User: What is the starting design, and how does it sit on its target, a SnoaL-like domain-containing protein from Hypocreales?

Target: MSALSQAIKDTTKGFLKSYVDASLAKNPQLLSDYLSQDCVRFIGPQSYLQSVGAPADFSMNNTEYESHFGKMEFYTFHTHEIHDLTIDTENLKAAARSDLTGTFIDGKKLSRTFVWFLDFNDDGTKIIKTYQHNDSEEGRNFQATIRTYKEAKNQAEVV

Starting design: QVQLQESGGGLVQAGGSLRLSCAAAGRTSSIIYMGWFRQAPGKEREFVGTMLWVNGSTYYADSVKGRFIISRDNAKNTVYLQMNSLKPEDTAVYYCAALAYDSDTLKLDFYWGQGTQVTVSS

Folding the sequences together gives this model.
């Protein structure tokens, strides 16, 4: 395995694990540790974006993505397992499937599945673009569950 | 591994107050949430409230909001449940619970106390 291929592999694994690390620390800034400062994050599929009222070409910078997670107060992620990893060193890209698991504050289990398409900088140590493909039902259920906990807290929260 | 020990349960008249305590021992630096569940006879265990350990923020079920207060003793890894304006429907076994992450086994689990009985008489 080339040095570039190994760097891309390590960066991809670190990025996916950052979800667990951020939730354990309750610090969403950790979600960006493996991303370049100018990274652009895209979300799909379009049916998911439509179901949450977002435009078809919706994207976020690092700060906006971190803010979407807020303080991560209603759940904790446990594992973020990668099932496939395909690396294209010539085009500085990788693709992966992943499963994210965790627990909500009341003990209910959390599960999210993703497909990722990632673009890397020249040495493979930072991600410069992400495409995060969600299961739309899982995404909506996660948000609805979070909303239920926010309402139970009886406190205003700005989304 | 975290061990939890509840205390403070008992019999109290409706409208009264009672304070429960739960002390944690073991790998207490791994605690993420620490709080309370309860189980009435013939019912499923239900969430009462919890504290996010890193910053002390508290969260409550609707049925106890405004009447129950969770607090902690920072020095002793102890969480408290102050139960005010108690009603007969608050009668249950109250369990202390902690969600904790074990970095050695990479396992995220709830840990449970033995439970303490609270009985509210009319």
């Amino acid at each position: 395995m080339s040095a570039l291929s190994q760097a891309i592999k390590d960066t991809t694994k670190g990025f996916l694990k950052s979800y667990v690390d951020a939730s354990l620390a309750k610090n969403p800034q950790l979600l960006s540790d493996y991303l370049s400062q100018d990274c652009v994050r895209f979300i799909g599929p379009q049916s998911y974006l439509q179901s949450v009222g977002a435009p078809a070409d919706f994207s976020m910078n690092n700060t906006e993505y971190e803010s979407h997670f807020g303080k991560m107060e209603f759940y904790t992620f446990h594992t973020h397992e990668i099932h496939d990893l395909t690396i294209d060193t010539e085009n500085l890209k990788a693709a992966a499937r992943s499963d994210l698991t965790g627990t909500f504050i009341d003990g209910k289990k959390l599960s999210r599945t993703f497909v990722w398409f990632l673009d890397f900088n020249d040495d493979g140590t930072k991600i410069i673009k992400t495409y995060q493909h969600n299961d739309s039902e899982e995404g909506r259920n996660f948000q609805a569950t979070i909303r239920t906990y926010k309402e139970a807290k009886n406190q205003a929260e700005v989304v | 591994q975290v061990q939890l020990q509840e205390s403070g349960g008992g019999l109290v008249q409706a409208g009264g107050s009672l304070r429960l305590s739960c002390a944690a021992a073991g790998r207490t630096s791994s605690i993420i949430y620490m709080g309370w569940f309860r189980q009435a006879p013939g019912k499923e265990r239900e969430f009462v409230g919890t504290m996010l350990w890193v910053n002390g923020s508290t969260y409550y079920a609707d049925s106890v909001k405004g009447r129950f207060i969770i607090s902690r003793d920072n020095a002793k890894n102890t969480v408290y449940l102050q139960m005010n304006s108690l009603k007969p429907e608050d009668t249950a076994v109250y369990y202390c619970a902690a969600l904790a992450y074990d970095s050695d086994t990479l396992k995220l689990d709830f840990y449970w106390g033995q439970g303490t009985q609270v009985t509210v008489s009319s």

Reply: It is a 122-residue nanobody, with both chains numbered sequentially. All structures and binding outcomes here are computed predictions, not measurements.

In CDR1, binder Tyr33 hydrogen-bonds to target Lys26 and the backbone of Glu73 and Tyr75, and rests against Ile105. CDR2 also meets target Lys26, Glu73 and Ile105. CDR3 lies across target strand residues Thr76, His78 and Thr103 and reaches Leu24 on a helix, while framework Phe37 and Phe47 touch target Asp106.

User: Would the p.Tyr33Gln mutant bind more weakly than the starting design, or more strongly?

Reply: More weakly, the prediction says. Glutamine can still form hydrogen bonds, but it lacks the ring that meets target Ile105 and may not reach tyrosine's polar partners. This is an inference, since the mutant has no reliable modelled placement.

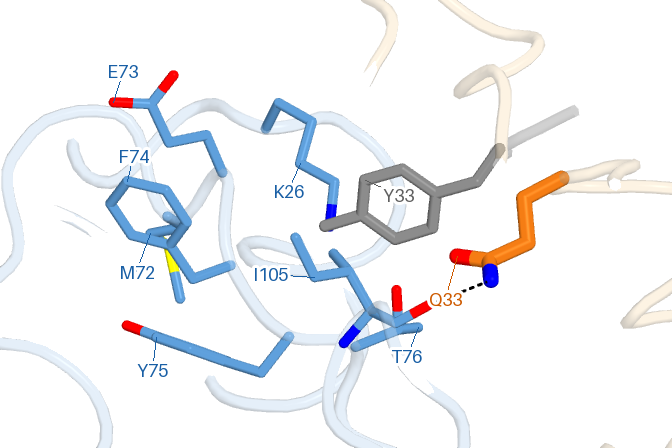
Binder p.Tyr33Gln, with the old side chain gray, the new one orange and target residues, including Lys26, Glu73 and Ile105, blue. Throughout, dashed lines are the polar contacts of just the one model drawn; the text counts only contacts that most of the models share.

User: How does p.Leu108Asn affect the thermodynamic favourability of binding?

Reply: Predicted favourability drops sharply. In CDR3, Leu108 lies against target Thr76 and His78, and its backbone hydrogen-bonds to His78. With asparagine, no clear binding arrangement emerges, perhaps because burying a polar amide here is costly.

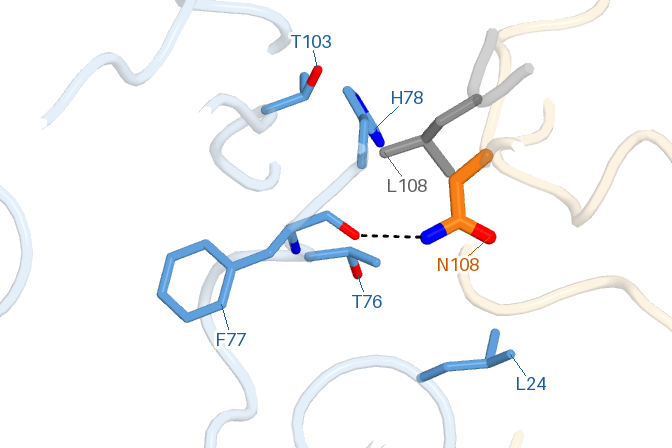
Binder p.Leu108Asn beside target Leu24, Thr76 and His78.

User: Does p.Leu108Ile cost anything in binding?

Reply: No, predicted binding roughly holds, and the starting design remains the best so far. Isoleucine keeps target His78 and trades Thr76 for Leu24, while binder Leu99 takes up Thr76. Binder Val54 loses target Lys26, and hydrogen bonds from binder Tyr33 to target Tyr75 and binder Leu106 to target His78 disappear. Gains and losses seem to cancel.

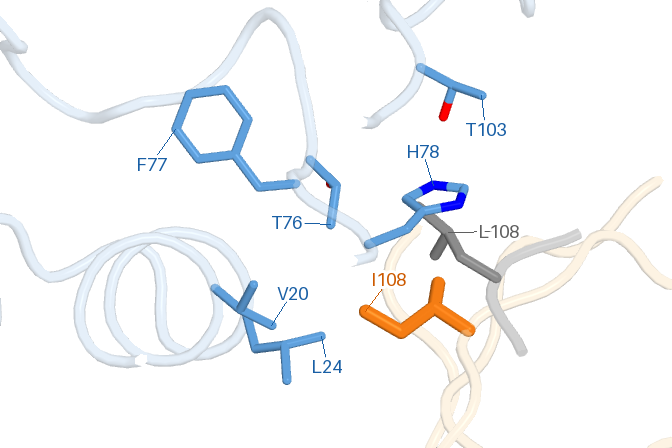
Binder p.Leu108Ile with target Val20, Leu24, Thr76 and His78.

User: Would p.Thr58Gln make binding weaker or stronger?

Reply: Probably neither; the predictions are about equal, so threonine stays. This CDR2 residue only grazes target Lys153, and glutamine finds no lasting partner, so little seems to be at stake.

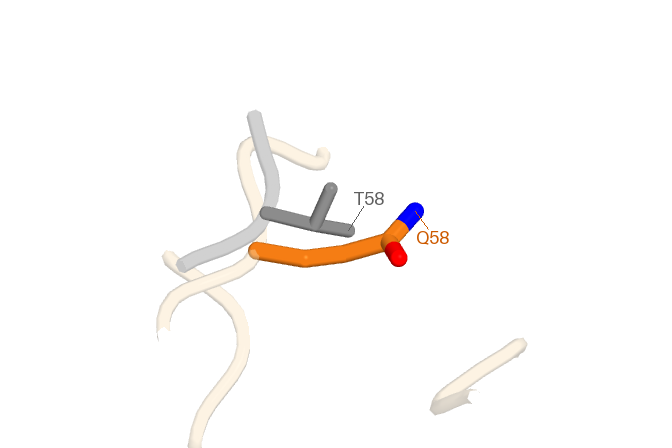
Binder p.Thr58Gln, with no target residue near enough to draw.

User: What happens to the favourability of binding with p.Phe110Lys?

Reply: It is predicted to go down. Phe110 in CDR3 lies over target Thr103 and Gly107, and the mutant cannot be placed with confidence. A flexible, charged chain is probably a poor substitute for a flat, nonpolar ring.

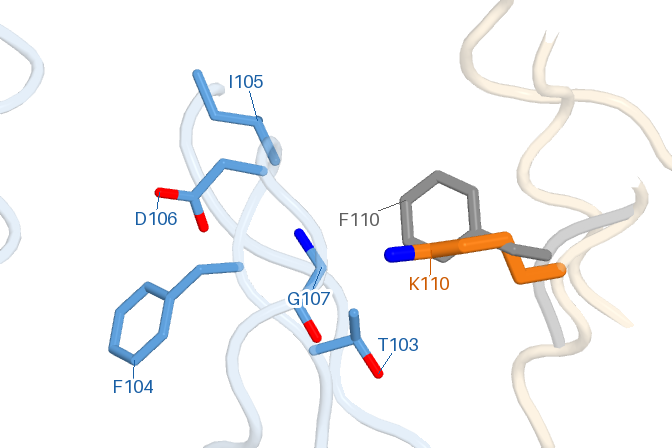
Binder p.Phe110Lys, overlaid on the earlier design's pose, near target Thr103 and Gly107.

User: Is there a cost to combining p.Thr58Asn, p.Leu99Asn and p.Lys107Tyr?

Reply: Yes, a large loss of predicted binding. The original contacts are all faint: binder Thr58 with target Lys153, and in CDR3, Leu99 with target Thr76 and Thr103, and Lys107 with target His78. They do not explain so large a drop, and the mutant's placement is uncertain. No single change can be blamed.

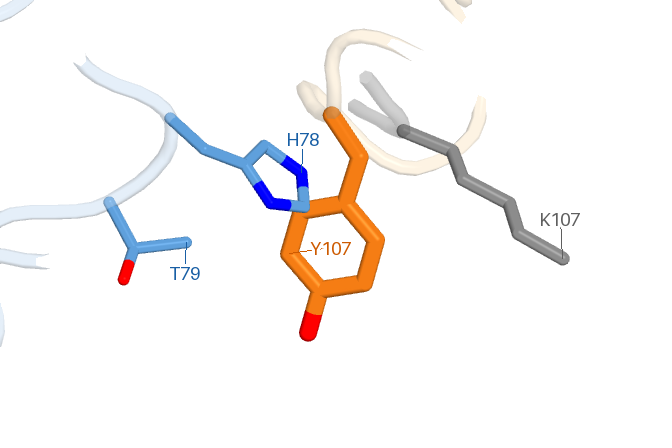
Binder p.Lys107Tyr, overlaid on the earlier design's pose, near target His78 and Thr79.

User: Would the p.Leu106Glu mutant bind more weakly or more strongly?

Reply: More strongly, by prediction, making it the best design so far. This CDR3 position hydrogen-bonds to target His78 through its backbone both before and after, and binder Val54 loses target Lys26, so the contacts do not account for the gain. Possibly glutamate suits a water-facing position better than leucine does.

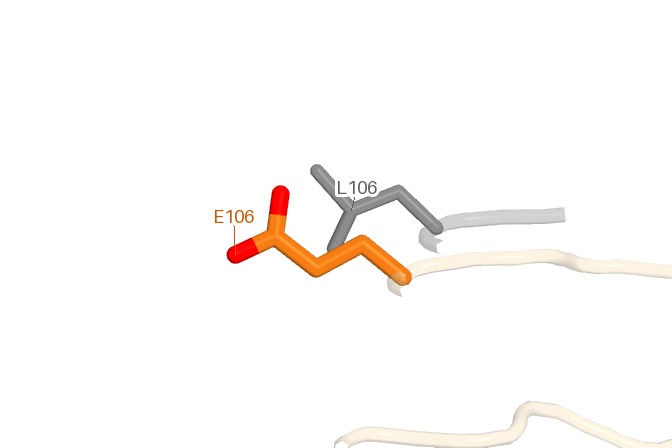
Binder p.Leu106Glu, with no target residue close enough to show.

User: With Glu106 carried forward, how do p.Ser30Gly, p.Asn55Thr and p.Leu108Ala together affect favourability?

Reply: Computed favourability goes down, so none is kept. Positions 30 in CDR1 and 55 in CDR2 make no persistent target contact in either form. Binder Ala108 touches target His78 and bonds to it through its backbone, but gives up Thr76, which binder Leu99 picks up. Binder Glu106 loses its bond to His78. The share of each change is unclear.

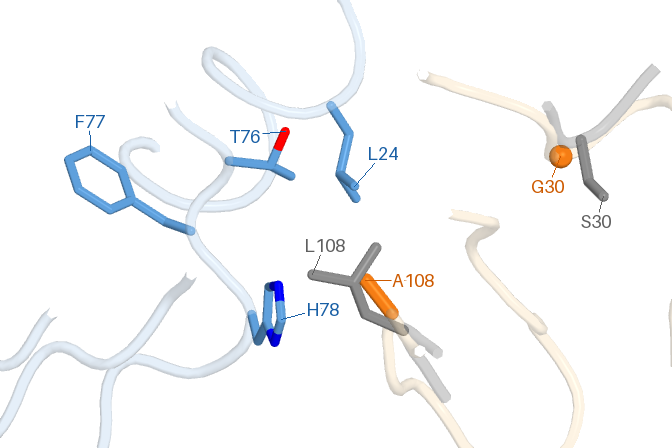
Binder p.Leu108Ala and p.Ser30Gly with target Leu24, Thr76 and His78.

User: Does p.Leu108Ala alone cost any binding?

Reply: Yes, predicted binding falls far below that of the best design so far, and no dependable complex emerges. In this setting, a methyl group may be too small to replace leucine against target Thr76 and His78.

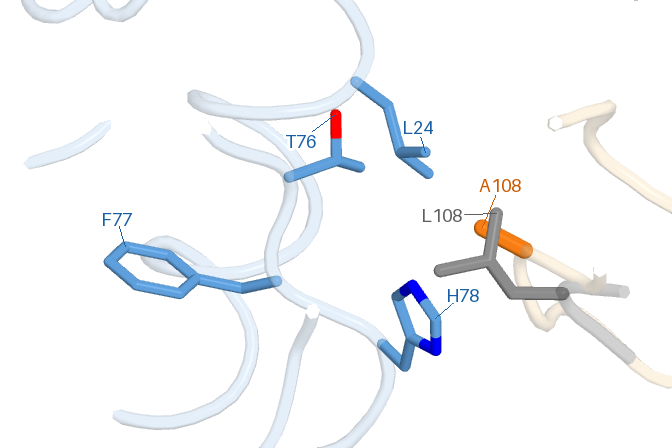
Binder p.Leu108Ala beside target Thr76, Phe77 and His78.

User: Would p.Tyr33Gln, p.Leu52Ile and p.Leu108Ala together weaken or strengthen binding?

Reply: They are predicted to strengthen it, and all three join Glu106 in the best design so far. Binder Gln33 exchanges tyrosine's contacts for a hydrogen bond to the backbone of target Ile105. In CDR2, Ile52 keeps target Lys26 and Glu73 and adds Ile105. Binder Ala108 leaves target Thr76 but hydrogen-bonds to His78, including backbone to backbone.

Around them, binder Ile32, Thr50 and Leu99 gain target Leu24, Ile105 and Thr76 respectively, while binder Glu106 loses its bond to target His78 and binder Phe110 leaves target Gly107. Two of these changes hurt individually, so the smaller side chains may together let the nanobody settle differently. Since p.Leu52Ile is not tested alone, the credit belongs to the combination.

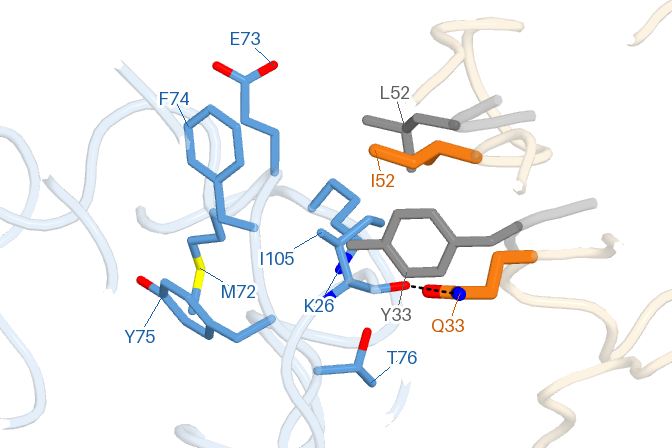
Binder p.Tyr33Gln and p.Leu52Ile with target Lys26, Glu73 and Ile105.

User: How does favourability respond to p.Phe110Ser?

Reply: It falls steeply in the prediction. Binder Phe110 now rests on target His78 and Thr103, whereas serine holds no stable contact, and binder Ala108 loses a hydrogen bond to His78. Taken with the lysine result, this suggests that the site favours a broad, nonpolar side chain.

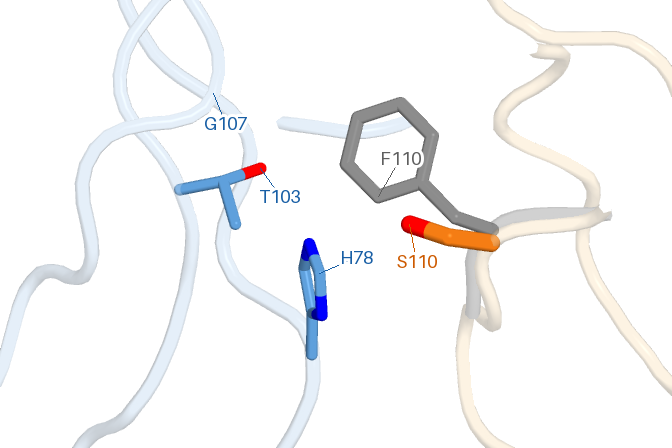
Binder p.Phe110Ser with target His78, Thr103 and Gly107.

User: Does p.Leu99Ile sacrifice any binding?

Reply: No, modelled binding is about level, and leucine stays. Binder Leu99 touches target Thr76 and His78, while isoleucine keeps only Thr76. A nonpolar side chain of the same size seems to be enough.

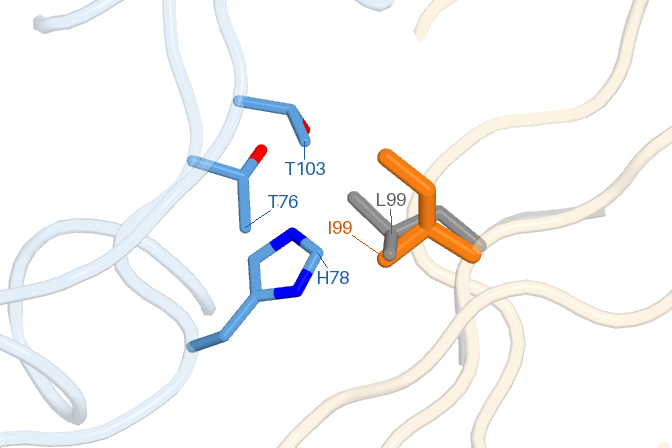
Binder p.Leu99Ile with target Thr76, His78 and Thr103.

User: Would a mutant with p.Tyr59Asn, p.Glu106Arg and p.Ala108Pro bind more weakly or more strongly?

Reply: Much more weakly, according to the prediction, which finds no convincing fit. Beforehand, Tyr59 in CDR2 leans on target Ile105, binder Glu106 skims target Lys17 and His78, and binder Ala108 bonds to the His78 backbone. Asparagine removes a ring, arginine brings positive charge near a lysine, and proline has no backbone NH to donate. Any of these could contribute.

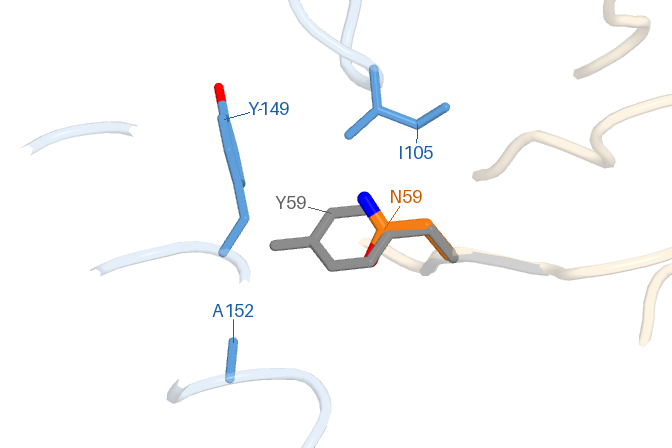
Binder p.Tyr59Asn, overlaid on the earlier design's pose, near target Ile105, Tyr149 and Ala152.

User: What does p.Ile32Val do to the favourability of binding?

Reply: Predicted favourability goes up, giving a new best design so far. This CDR1 residue touches target Leu24 either way, so the contacts leave the gain unexplained. Valine, one carbon smaller, may simply fit more easily against the helix.

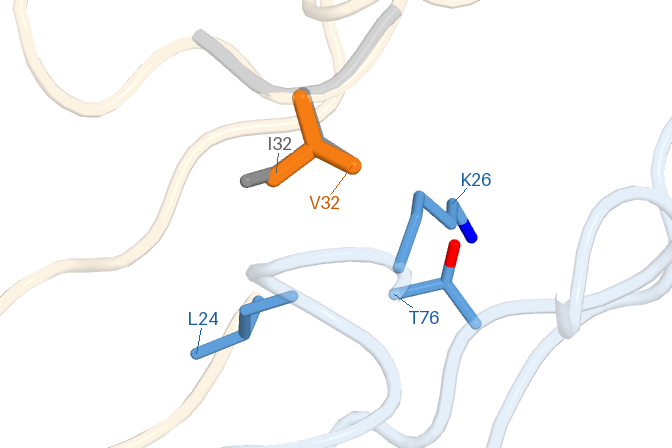
Binder p.Ile32Val with target Leu24, Lys26 and Thr76.

User: Does p.Leu99Tyr carry a cost?

Reply: Yes, a heavy one in predicted binding, so leucine is retained. Binder Leu99 sits against target Thr76 and His78, and the mutant has no trustworthy placement. Since isoleucine is tolerated, tyrosine's larger ring probably crowds this spot.

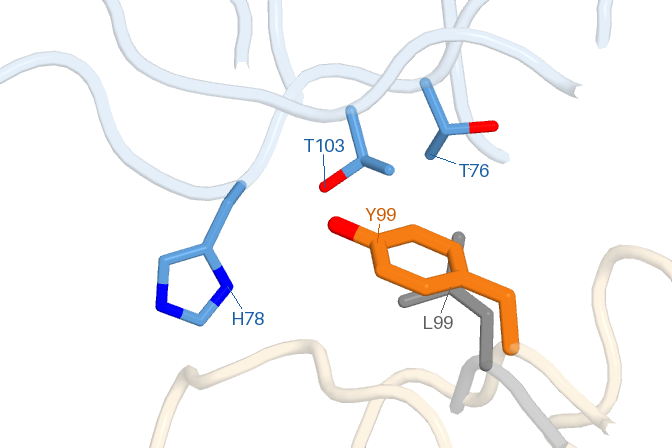
Binder p.Leu99Tyr with target Thr76, His78 and Thr103.

User: Which design is best overall?

Reply: The one carrying p.Ile32Val, p.Tyr33Gln, p.Leu52Ile, p.Leu106Glu and p.Leu108Ala. It is predicted to bind far better than the start, with a confidently modelled interface.

Final design: QVQLQESGGGLVQAGGSLRLSCAAAGRTSSIVQMGWFRQAPGKEREFVGTMIWVNGSTYYADSVKGRFIISRDNAKNTVYLQMNSLKPEDTAVYYCAALAYDSDTEKADFYWGQGTQVTVSS

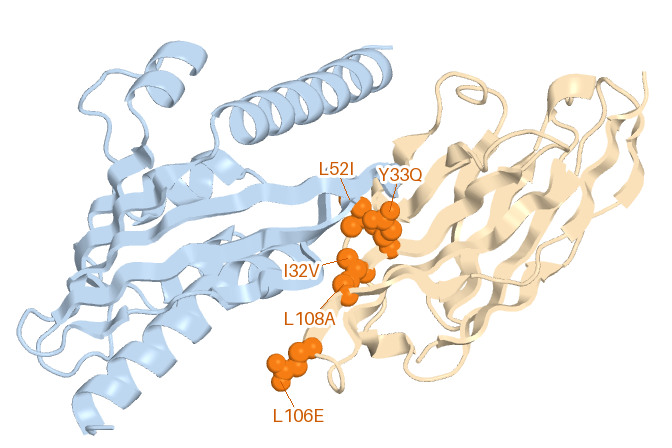
The whole final complex, with the target pale blue, the binder pale orange and side chains that differ from the start as orange spheres.

User: What does this target want from a binder?

Reply: The predictions favour a CDR3 fitted closely around target Thr76, His78 and Thr103. That means phenylalanine at binder position 110, leucine or isoleucine at 99, and a backbone at 108 free to hydrogen-bond with target His78. Alanine is favoured at 108 alongside binder Gln33 and Ile52, so those three are best kept together.

Target Ile105 anchors another patch, with binder Gln33 bonding to its backbone and Thr50, Ile52 and Tyr59 gathered around it. Binder Tyr59 also hydrogen-bonds to target Glu73. At target Leu24, the predictions favour a compact valine at binder position 32, with binder Tyr101 adding contact. At binder position 106, they prefer glutamate to leucine.

On the binder, they disfavour lysine or serine at 110, tyrosine at 99, asparagine at 108, and either Gln33 or Ala108 introduced alone.